The site on this target poses a mixed chemical problem. A greasy helical patch, with a methionine near its centre, asks for close hydrophobic packing. Around it lie charged side chains of both signs and a polar loop rich in asparagine, which ask for charge matching and hydrogen bonds. A binder has to satisfy both at once, and the nanobody reviewed here does so mostly through its third CDR loop.

The target, a bacterial aromatic ring hydroxylase (possibly one domain of it): MTTGTITDERVREALRTVKDPELNLNIIDLGLVYDVEVEDGNVHIAMTLTSPGCPAGPLILNDIHKTLRPLEGVKDVDVEIVWEPYWTPEKIDPKVRAMLGF
The starting nanobody, and the first reference: QVQLVESGGSLVQPGGSLRLSCAASGRTDLILSMGWFRQAPGKEREFVAAIRWRGGGTNYADSAKGRFTLSRDNTKNTVYLQMNSLKPDDTAVYYCAALLEIIDGPISYLEDYWGQGTQVTVSS

This is the structural model for those sequences.
């Protein structure tokens, strides 16, 4: 079995399996993930939540770690929750936002 | 992964009514939402109305509220836009749109699909 190099593109693809359980959309399409950086297998994610008191936050964070930790080439995963800029529905693609009613 | 076929566009007088329909075929099991956008000459395409497949909730653009009603046939993959009290400003090509959740192994992503459009003209 060949060990591959993990990339930010591969990480973003994997993150499409992680959903916000209240909105039932993955965190990439919701626009919650602001940045992904990968350095020598060390993954850093800058992301936000729909609100500071979001009760789904711990569940999302747990799902991120469970999703990324088993990926080939991943050594460590660090998730930084940021609040600037705050998430708004405008982070969602305008057509998607309109059709889903955000 | 779906095809959308619109019908019902026509020429009508101001104050008149029209009913548009849109039938979906193909991977209709993946539909999250269906609805309508419109594009008037010289303007950008704008949202009109959509209905969510799960739960059946509808939402309307401000320009459509109170005059247009979106409905779905629960036994078919078809949506209807009932347009009442039509005004010249409603003149546009009306496009059916569907939003699908595409699942490819462990990942998912959203894709939008469009019909070819049906012309609605409101003129005296």
């Amino acid at each position: 079995m060949t060990t591959g190099t993990i990339t930010d593109e591969r990480v973003r693809e994997a993150l499409r399996t992680v959903k916000d359980p209240e909105l039932n959309l993955n965190i990439i399409d919701l626009g919650l993930v602001y940045d992904v950086e990968v350095e020598d297998g060390n993954v850093h994610i800058a992301m936000t939540l729909t609100s500071p008191g979001c009760p789904a936050g711990p569940l999302i964070l747990n799902d991120i770690h469970k999703t990324l930790r088993p990926l080939e080439g991943v050594k460590d995963v660090d998730v930084e929750i940021v609040w600037e800029p705050y998430w708004t529905p405008e982070k969602i693609d305008p057509k998607v936002r309109a059709m889903l009613g955000f | 992964q779906v095809q959308l076929v619109e019908s019902g566009g026509s020429l009508v007088q101001p104050g008149g009514s029209l009913r548009l329909s849109c039938a979906a075929s193909g991977r209709t099991d993946l539909i999250l939402s269906m609805g309508w956008f419109r594009q008037a000459p010289g303007k950008e395409r704008e949202f009109v109305a959509a209905i969510r497949w799960r739960g059946g909730g509808t939402n309307y653009a401000d320009s459509a509220k109170g005059r247009f009603t979106l409905s779905r046939d629960n036994t078919k993959n078809t949506v209807y836009l009932q347009m009442n009290s039509l005004k010249p400003d409603d003149t546009a090509v009306y496009y059916c749109a569907a939003l699908l959740e595409i699942i490819d192994g462990p990942i998912s992503y959203l894709e939008d699909y469009w019909g070819q459009g049906t012309q609605v003209t409101v003129s005296s």

Residues are numbered sequentially along each chain, not by an antibody scheme. The structures and binding effects described here, though plausible, are all computed; none has been measured.

The greasy patch is the target's Val96, Ala98, Met99 and Leu100. Glu13, Arg16, Lys19, Asp29 and Lys95 supply the charge, and Asn24 and Asn26 sit in the polar loop. On the binder, Leu99 and Leu110 in CDR3 cover much of the patch, while Glu101 forms a salt bridge with the target's Lys19.

The first step is Pro106Tyr/Ser108Thr, both in CDR3. If this pair is introduced into the binder, binding to the target is predicted to stay about the same, so the reference stands. Residue 106 only grazes the target's Thr17 before and after. Ser108 hydrogen-bonds through its side chain to the backbone of Arg16; Thr108 keeps that bond and adds others to Arg16 and Asn26. Threonine retains serine's hydroxyl, which may be why little changes.

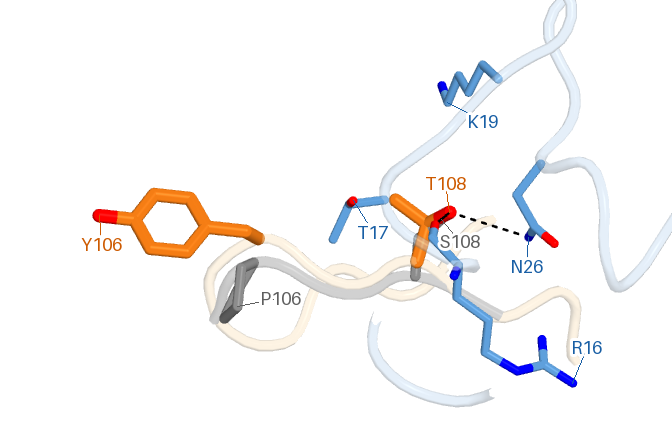
Pro106Tyr/Ser108Thr near the target's Arg16, Thr17, Lys19 and Asn26, with the old side chains in gray, the new ones in orange and the target's residues in blue. Here and below, any dashes link polar atoms that lie close in one sampled model; the description keeps to bonds found in a majority of the models.

The next step is Ile107Arg, also in CDR3. As a result of this substitution, affinity toward the target is predicted to be gained, and Arg107 enters the reference. Both side chains pack against the target's Glu13, Arg16 and Thr17. Arginine brings a positive charge close to Glu13, a likely advantage over isoleucine. Neighbouring Ser108 also picks up hydrogen bonds to Arg16 and Asn26.

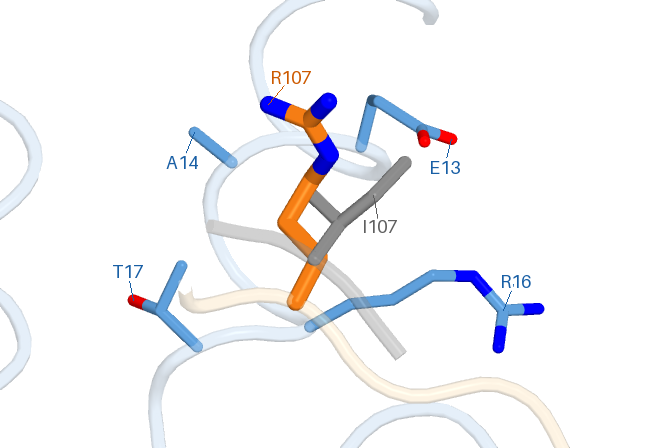
Ile107Arg beside the target's Glu13, Ala14, Arg16 and Thr17.

Ser108Leu follows. The way I see it, this substitution is a large predicted loss for binding, and it is not kept. Ser108 had been hydrogen-bonding to the target's Arg16 and Asn26; Leu108 loses those bonds and packs on Lys19 instead. A greasy side chain cannot replace serine's polar contacts, which probably accounts for much of the fall. A new salt bridge between the binder's Asp112 and the target's Lys95 does not make up for it.

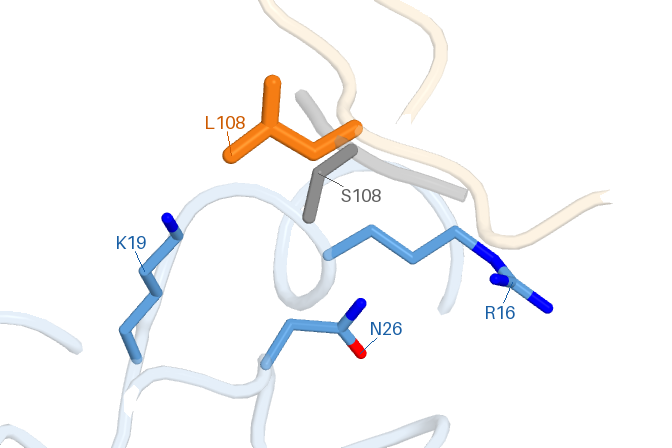
Ser108Leu near the target's Arg16, Lys19 and Asn26.

Arg52Lys moves to CDR2, at the edge of the greasy patch. With it in place, the binder plausibly binds the target about the same, by prediction, and the reference is unchanged. Either side chain packs on the target's Leu100 and hydrogen-bonds to its backbone. Lysine also keeps the positive charge, so the even result fits.

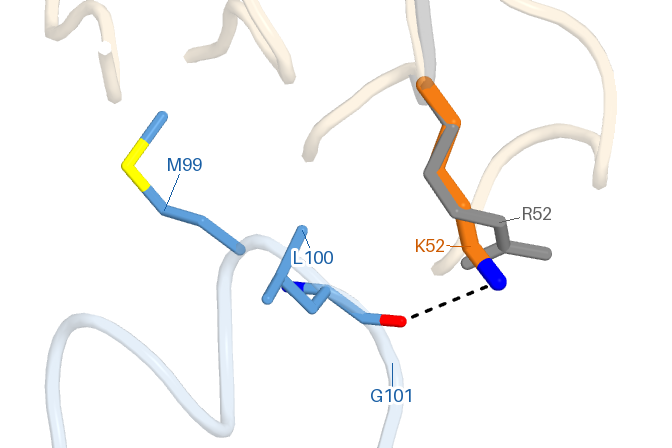
Arg52Lys near the target's Met99, Leu100 and Gly101.

Leu99Pro/Glu101Arg returns to CDR3. With both in place, predicted binding is far weaker than for the reference, which stays. Leu99 had packed on the target's Val96, Met99 and Leu100, and Glu101 had paired with Lys19. The model cannot place the new side chains reliably. Arg101 would set positive charge against positive Lys19, a plausible problem, but the two substitutions cannot be judged separately.

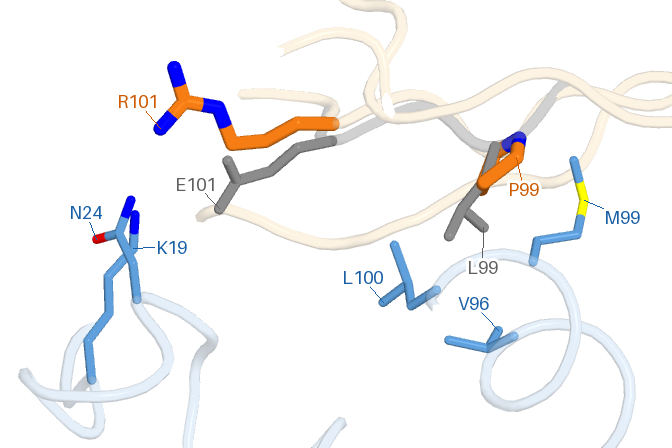
Leu99Pro/Glu101Arg laid onto the earlier design's pose, near the target's Lys19, Asn24, Val96, Met99 and Leu100.

Pro106Glu/Ser108Gln comes next. If this pair is introduced, binding to the target is predicted to improve greatly, and both substitutions join the reference. Glu106 only brushes the target's Arg16 and Thr17, whereas Pro106 had packed on Thr17. Gln108 keeps serine's bonds to Arg16 and Asn26, adds side-chain bonds to the backbones of Asn24 and Asn26, and packs on Lys19, Leu25 and Asn26. Glutamine's longer, polar side chain seems well suited to this loop, though the credit is formally shared.

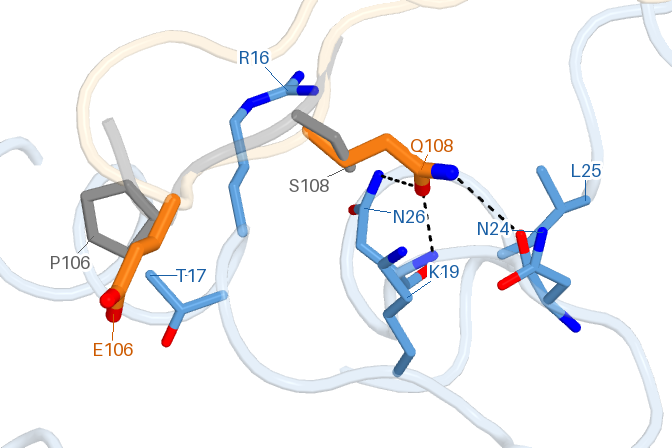
Pro106Glu/Ser108Gln near the target's Arg16, Thr17, Lys19, Asn24, Leu25 and Asn26.

Glu106Gly/Asp112Phe changes two more CDR3 positions. As a result, affinity is predicted to be gained, and the pair is carried forward. Residue 106 remains a marginal contact. Asp112 gives up its salt bridge with the target's Lys95, while Phe112 packs on Lys95, Val96 and Met99. The aromatic ring probably suits the greasy patch better than a charge does, but the pair was not split.

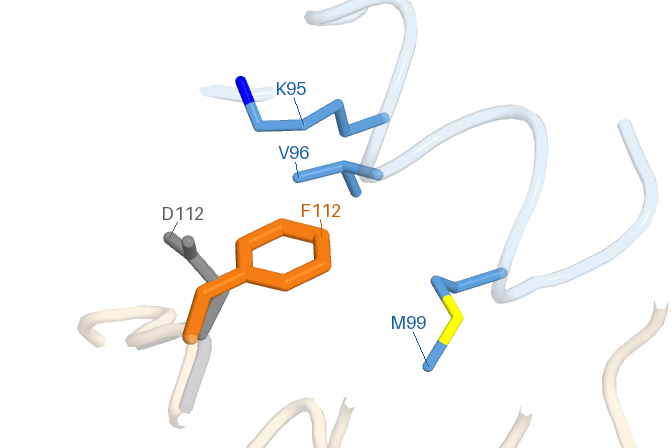
Asp112Phe, from the Glu106Gly/Asp112Phe pair, near the target's Lys95, Val96 and Met99.

Leu110Ala trims a CDR3 side chain. The way I see it, this is a large predicted loss for binding, and the reference stands. Leu110 packs on the target's Leu25, Asp29 and Val96; Ala110 has no dependable modelled position. Alanine is probably too small to fill the same space.

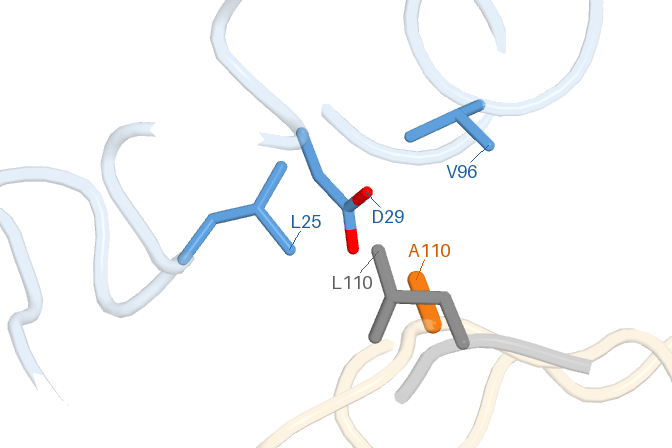
Leu110Ala near the target's Leu25, Asp29 and Val96.

Gly35Asn/Leu110Ile pairs a CDR1 change with another at residue 110. With both in place, the binder plausibly binds the target far worse, by prediction, and neither is kept. Gly35 makes only light contact with the target's Met99, while Leu110 packs as before. Neither replacement is placed with confidence, so the contacts cannot say which one does the harm.

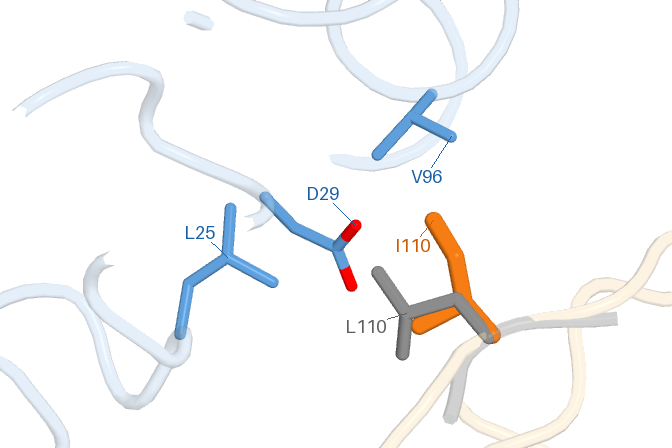
Leu110Ile, from the Gly35Asn/Leu110Ile pair, laid onto the earlier design's pose near the target's Leu25, Asp29 and Val96.

Leu32Gly strips a side chain from CDR1. With it in place, predicted binding is far weaker than for the reference, which is retained. Leu32 itself only skims the target's Leu100, and Gly32 has no lasting contact. The binder's Phe47 also loses Met99, and Phe112 loses Val96. Losing leucine's bulk may disturb these neighbours, though the contacts do not fully explain so large a drop.

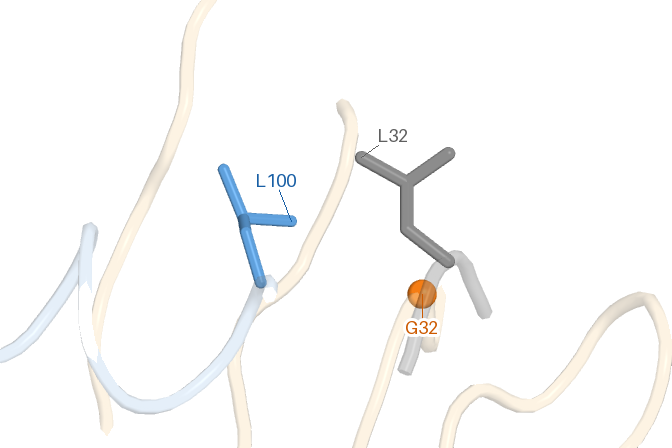
Leu32Gly near the target's Leu100.

Ala50Tyr/Phe112Trp enlarges one residue in CDR2 and one in CDR3. If the pair is introduced, binding is predicted to weaken greatly, so the reference does not move. Ala50 packs on the target's Met99, and Phe112 on Lys95, Val96 and Met99. Neither new side chain settles into a trustworthy position. Excess bulk is a plausible cause, but the pair leaves the blame undivided.

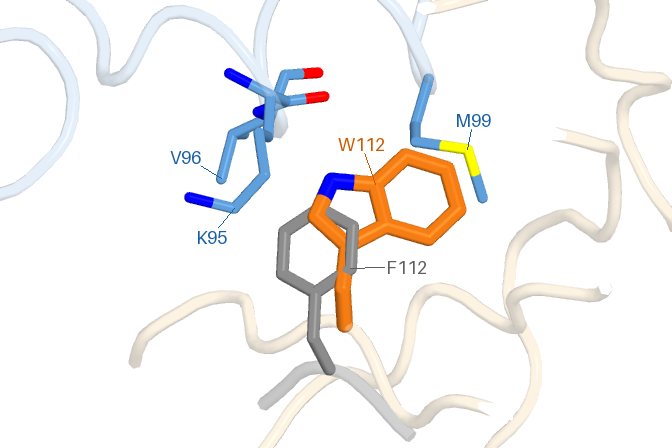
Phe112Trp, from the Ala50Tyr/Phe112Trp pair, laid onto the earlier design's pose near the target's Lys95, Val96 and Met99.

Leu99Val/Arg107Tyr alters two established CDR3 contacts. As a result, affinity is predicted to be lost by a wide margin, and the pair is dropped. Val99 still packs on the target's Met99 but no longer on Val96 or Leu100. Tyr107 packs on Glu13, Ala14 and Thr17, without Arg16. Valine's smaller size and the loss of arginine's charge could each contribute.

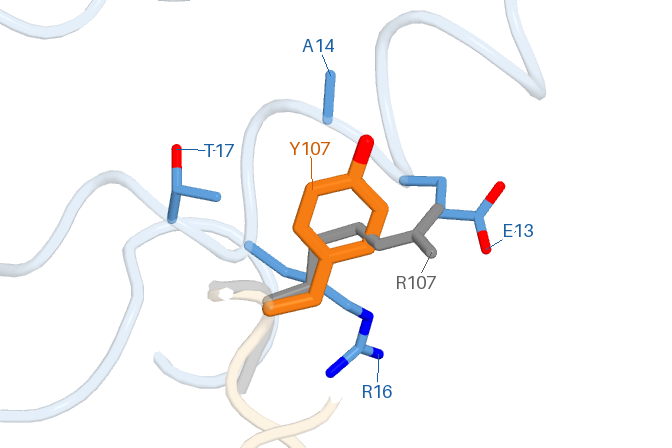
Arg107Tyr, from the Leu99Val/Arg107Tyr pair, near the target's Glu13, Ala14, Arg16 and Thr17.

Gln108Asp tests a negative charge in CDR3. The way I see it, this is a large predicted loss for binding, and Gln108 remains in the reference. Asp108 forms a salt bridge with the target's Lys19, but the hydrogen bonds to Arg16, Asn24 and Asn26 all go. One charge pair apparently does not repay that lost network.

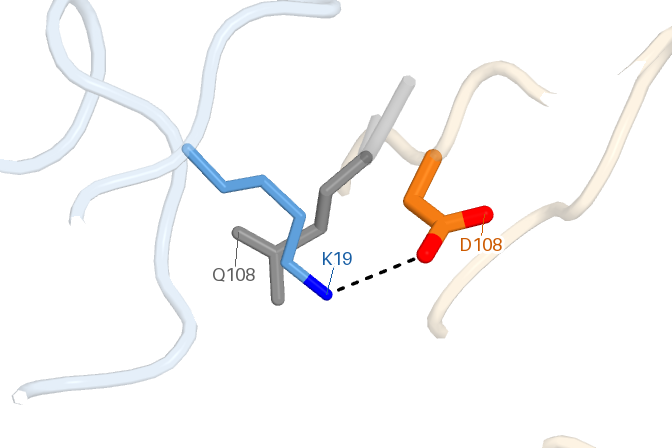
Gln108Asp near the target's Lys19, with the old binder laid onto the new pose.

Gly106Trp/Leu110Tyr puts two large aromatics into CDR3. With them in place, the binder plausibly binds the target far worse, by prediction, and the reference holds. Gly106 had barely met the target's Arg16 and Thr17, while Leu110 packed on Leu25, Asp29 and Val96. The model finds no reliable position for either newcomer. Their size may be hard to accommodate, but the effects are not separated.

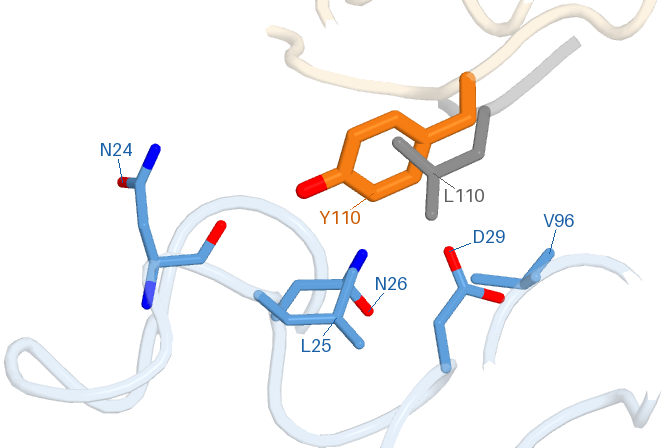
Leu110Tyr, from the Gly106Trp/Leu110Tyr pair, laid onto the earlier design's pose near the target's Asn24, Leu25, Asn26, Asp29 and Val96.

Gly106Pro/Gln108Thr revisits two CDR3 positions. With both in place, predicted binding is weaker than for the reference, plainly though not drastically, and neither is kept. Pro106 packs on the target's Thr17. Thr108 keeps the bonds to Arg16 and the side chain of Asn26, but loses those to the backbones of Asn24 and Asn26, along with the packing on Lys19. Threonine's shorter reach may be the reason, with proline's share unknown.

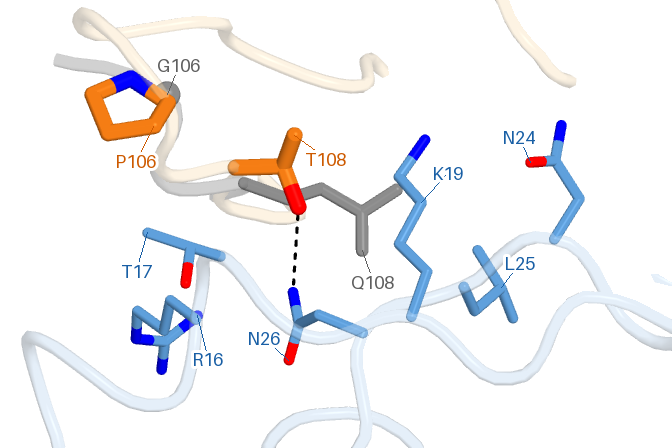
Gly106Pro/Gln108Thr near the target's Arg16, Thr17, Lys19, Asn24, Leu25 and Asn26.

Ser33Thr makes a small change in CDR1. If it is introduced, binding is predicted to stay about the same, and the reference is left as it was. Ser33 packs on the target's Met99 and hydrogen-bonds to its backbone; Thr33 only lightly meets Met99 and Leu100. Phe112 also loses Val96, and Trp114 loses Lys95. These contacts suggest a penalty, so they do not explain the even result.

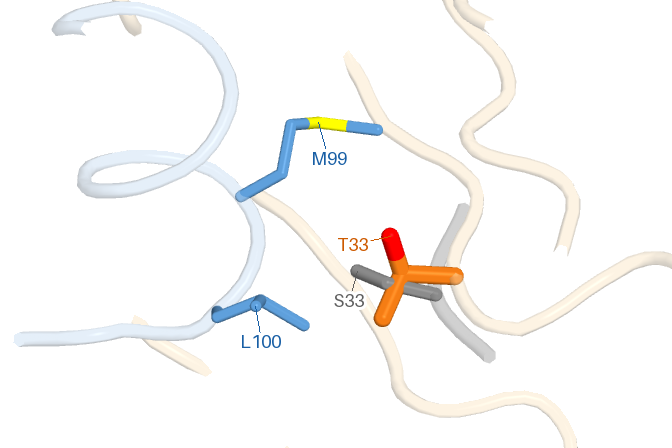
Ser33Thr near the target's Met99 and Leu100.

Gly57Ile/Gln108Asp joins a CDR2 change to the aspartate seen earlier. As a result, affinity is predicted to be lost heavily, and the reference again stays. Residue 57 has no stable contact with the target in either form. Asp108 loses glutamine's hydrogen bonds and merely grazes Arg16, Lys19 and Asn26. Arg107 gains a salt bridge with Glu13 but gives up its packing on Arg16 and Thr17. Since Asp108 alone already brought a large predicted loss, it probably matters here too; the effect of Ile57 is unresolved.

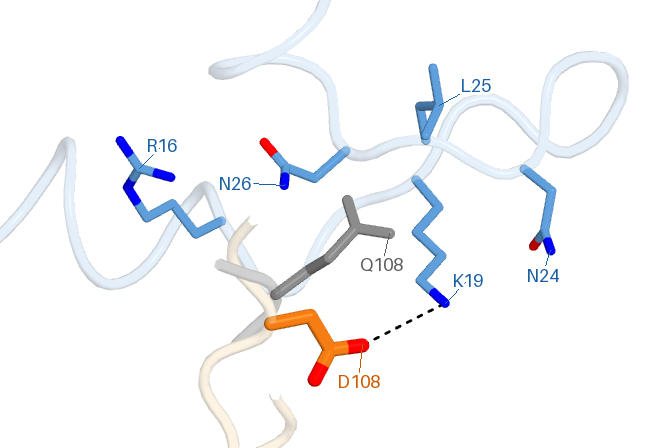
Gln108Asp, from the Gly57Ile/Gln108Asp pair, near the target's Arg16, Lys19, Asn24, Leu25 and Asn26.

The overall best is therefore the reference reached with Glu106Gly/Asp112Phe. It differs from the starting nanobody by Pro106Gly, Ile107Arg, Ser108Gln and Asp112Phe, and its predicted binding is far better.

The best design: QVQLVESGGSLVQPGGSLRLSCAASGRTDLILSMGWFRQAPGKEREFVAAIRWRGGGTNYADSAKGRFTLSRDNTKNTVYLQMNSLKPDDTAVYYCAALLEIIDGGRQYLEFYWGQGTQVTVSS

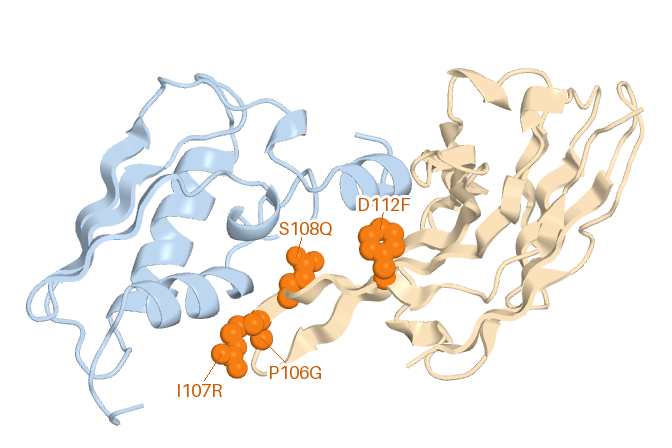
The whole final complex, with the target in pale blue, the binder in pale orange and the side chains that differ from the start, Pro106Gly, Ile107Arg, Ser108Gln and Asp112Phe, as orange spheres.

For this target, the predictions favor a binder that packs tightly on the greasy patch and stays polar at the asparagine loop. Position 110 wants leucine: alanine fails alone, and isoleucine and tyrosine fail in pairs. Leucine is also the safer choice at 99, though proline and valine were tried only with partners. Leu32 is worth keeping despite its light contact. At 112, phenylalanine looks favorable against Lys95, Val96 and Met99, while tryptophan failed alongside Ala50Tyr; neither was isolated.

Position 108 needs a polar, uncharged side chain that can hydrogen-bond with the loop. Glutamine appears best, although it arrived with a change at 106; leucine and aspartate are to be avoided. Arginine at 107 has clearer support, having improved on isoleucine by itself, near Glu13. Glu101 is sensibly kept opposite Lys19, since its reversal to arginine was tested only with Leu99Pro. Positions 33 and 52 tolerate the close swaps tried, serine to threonine and arginine to lysine. Position 106 touches the target little, and its own preference remains open because it never changed alone.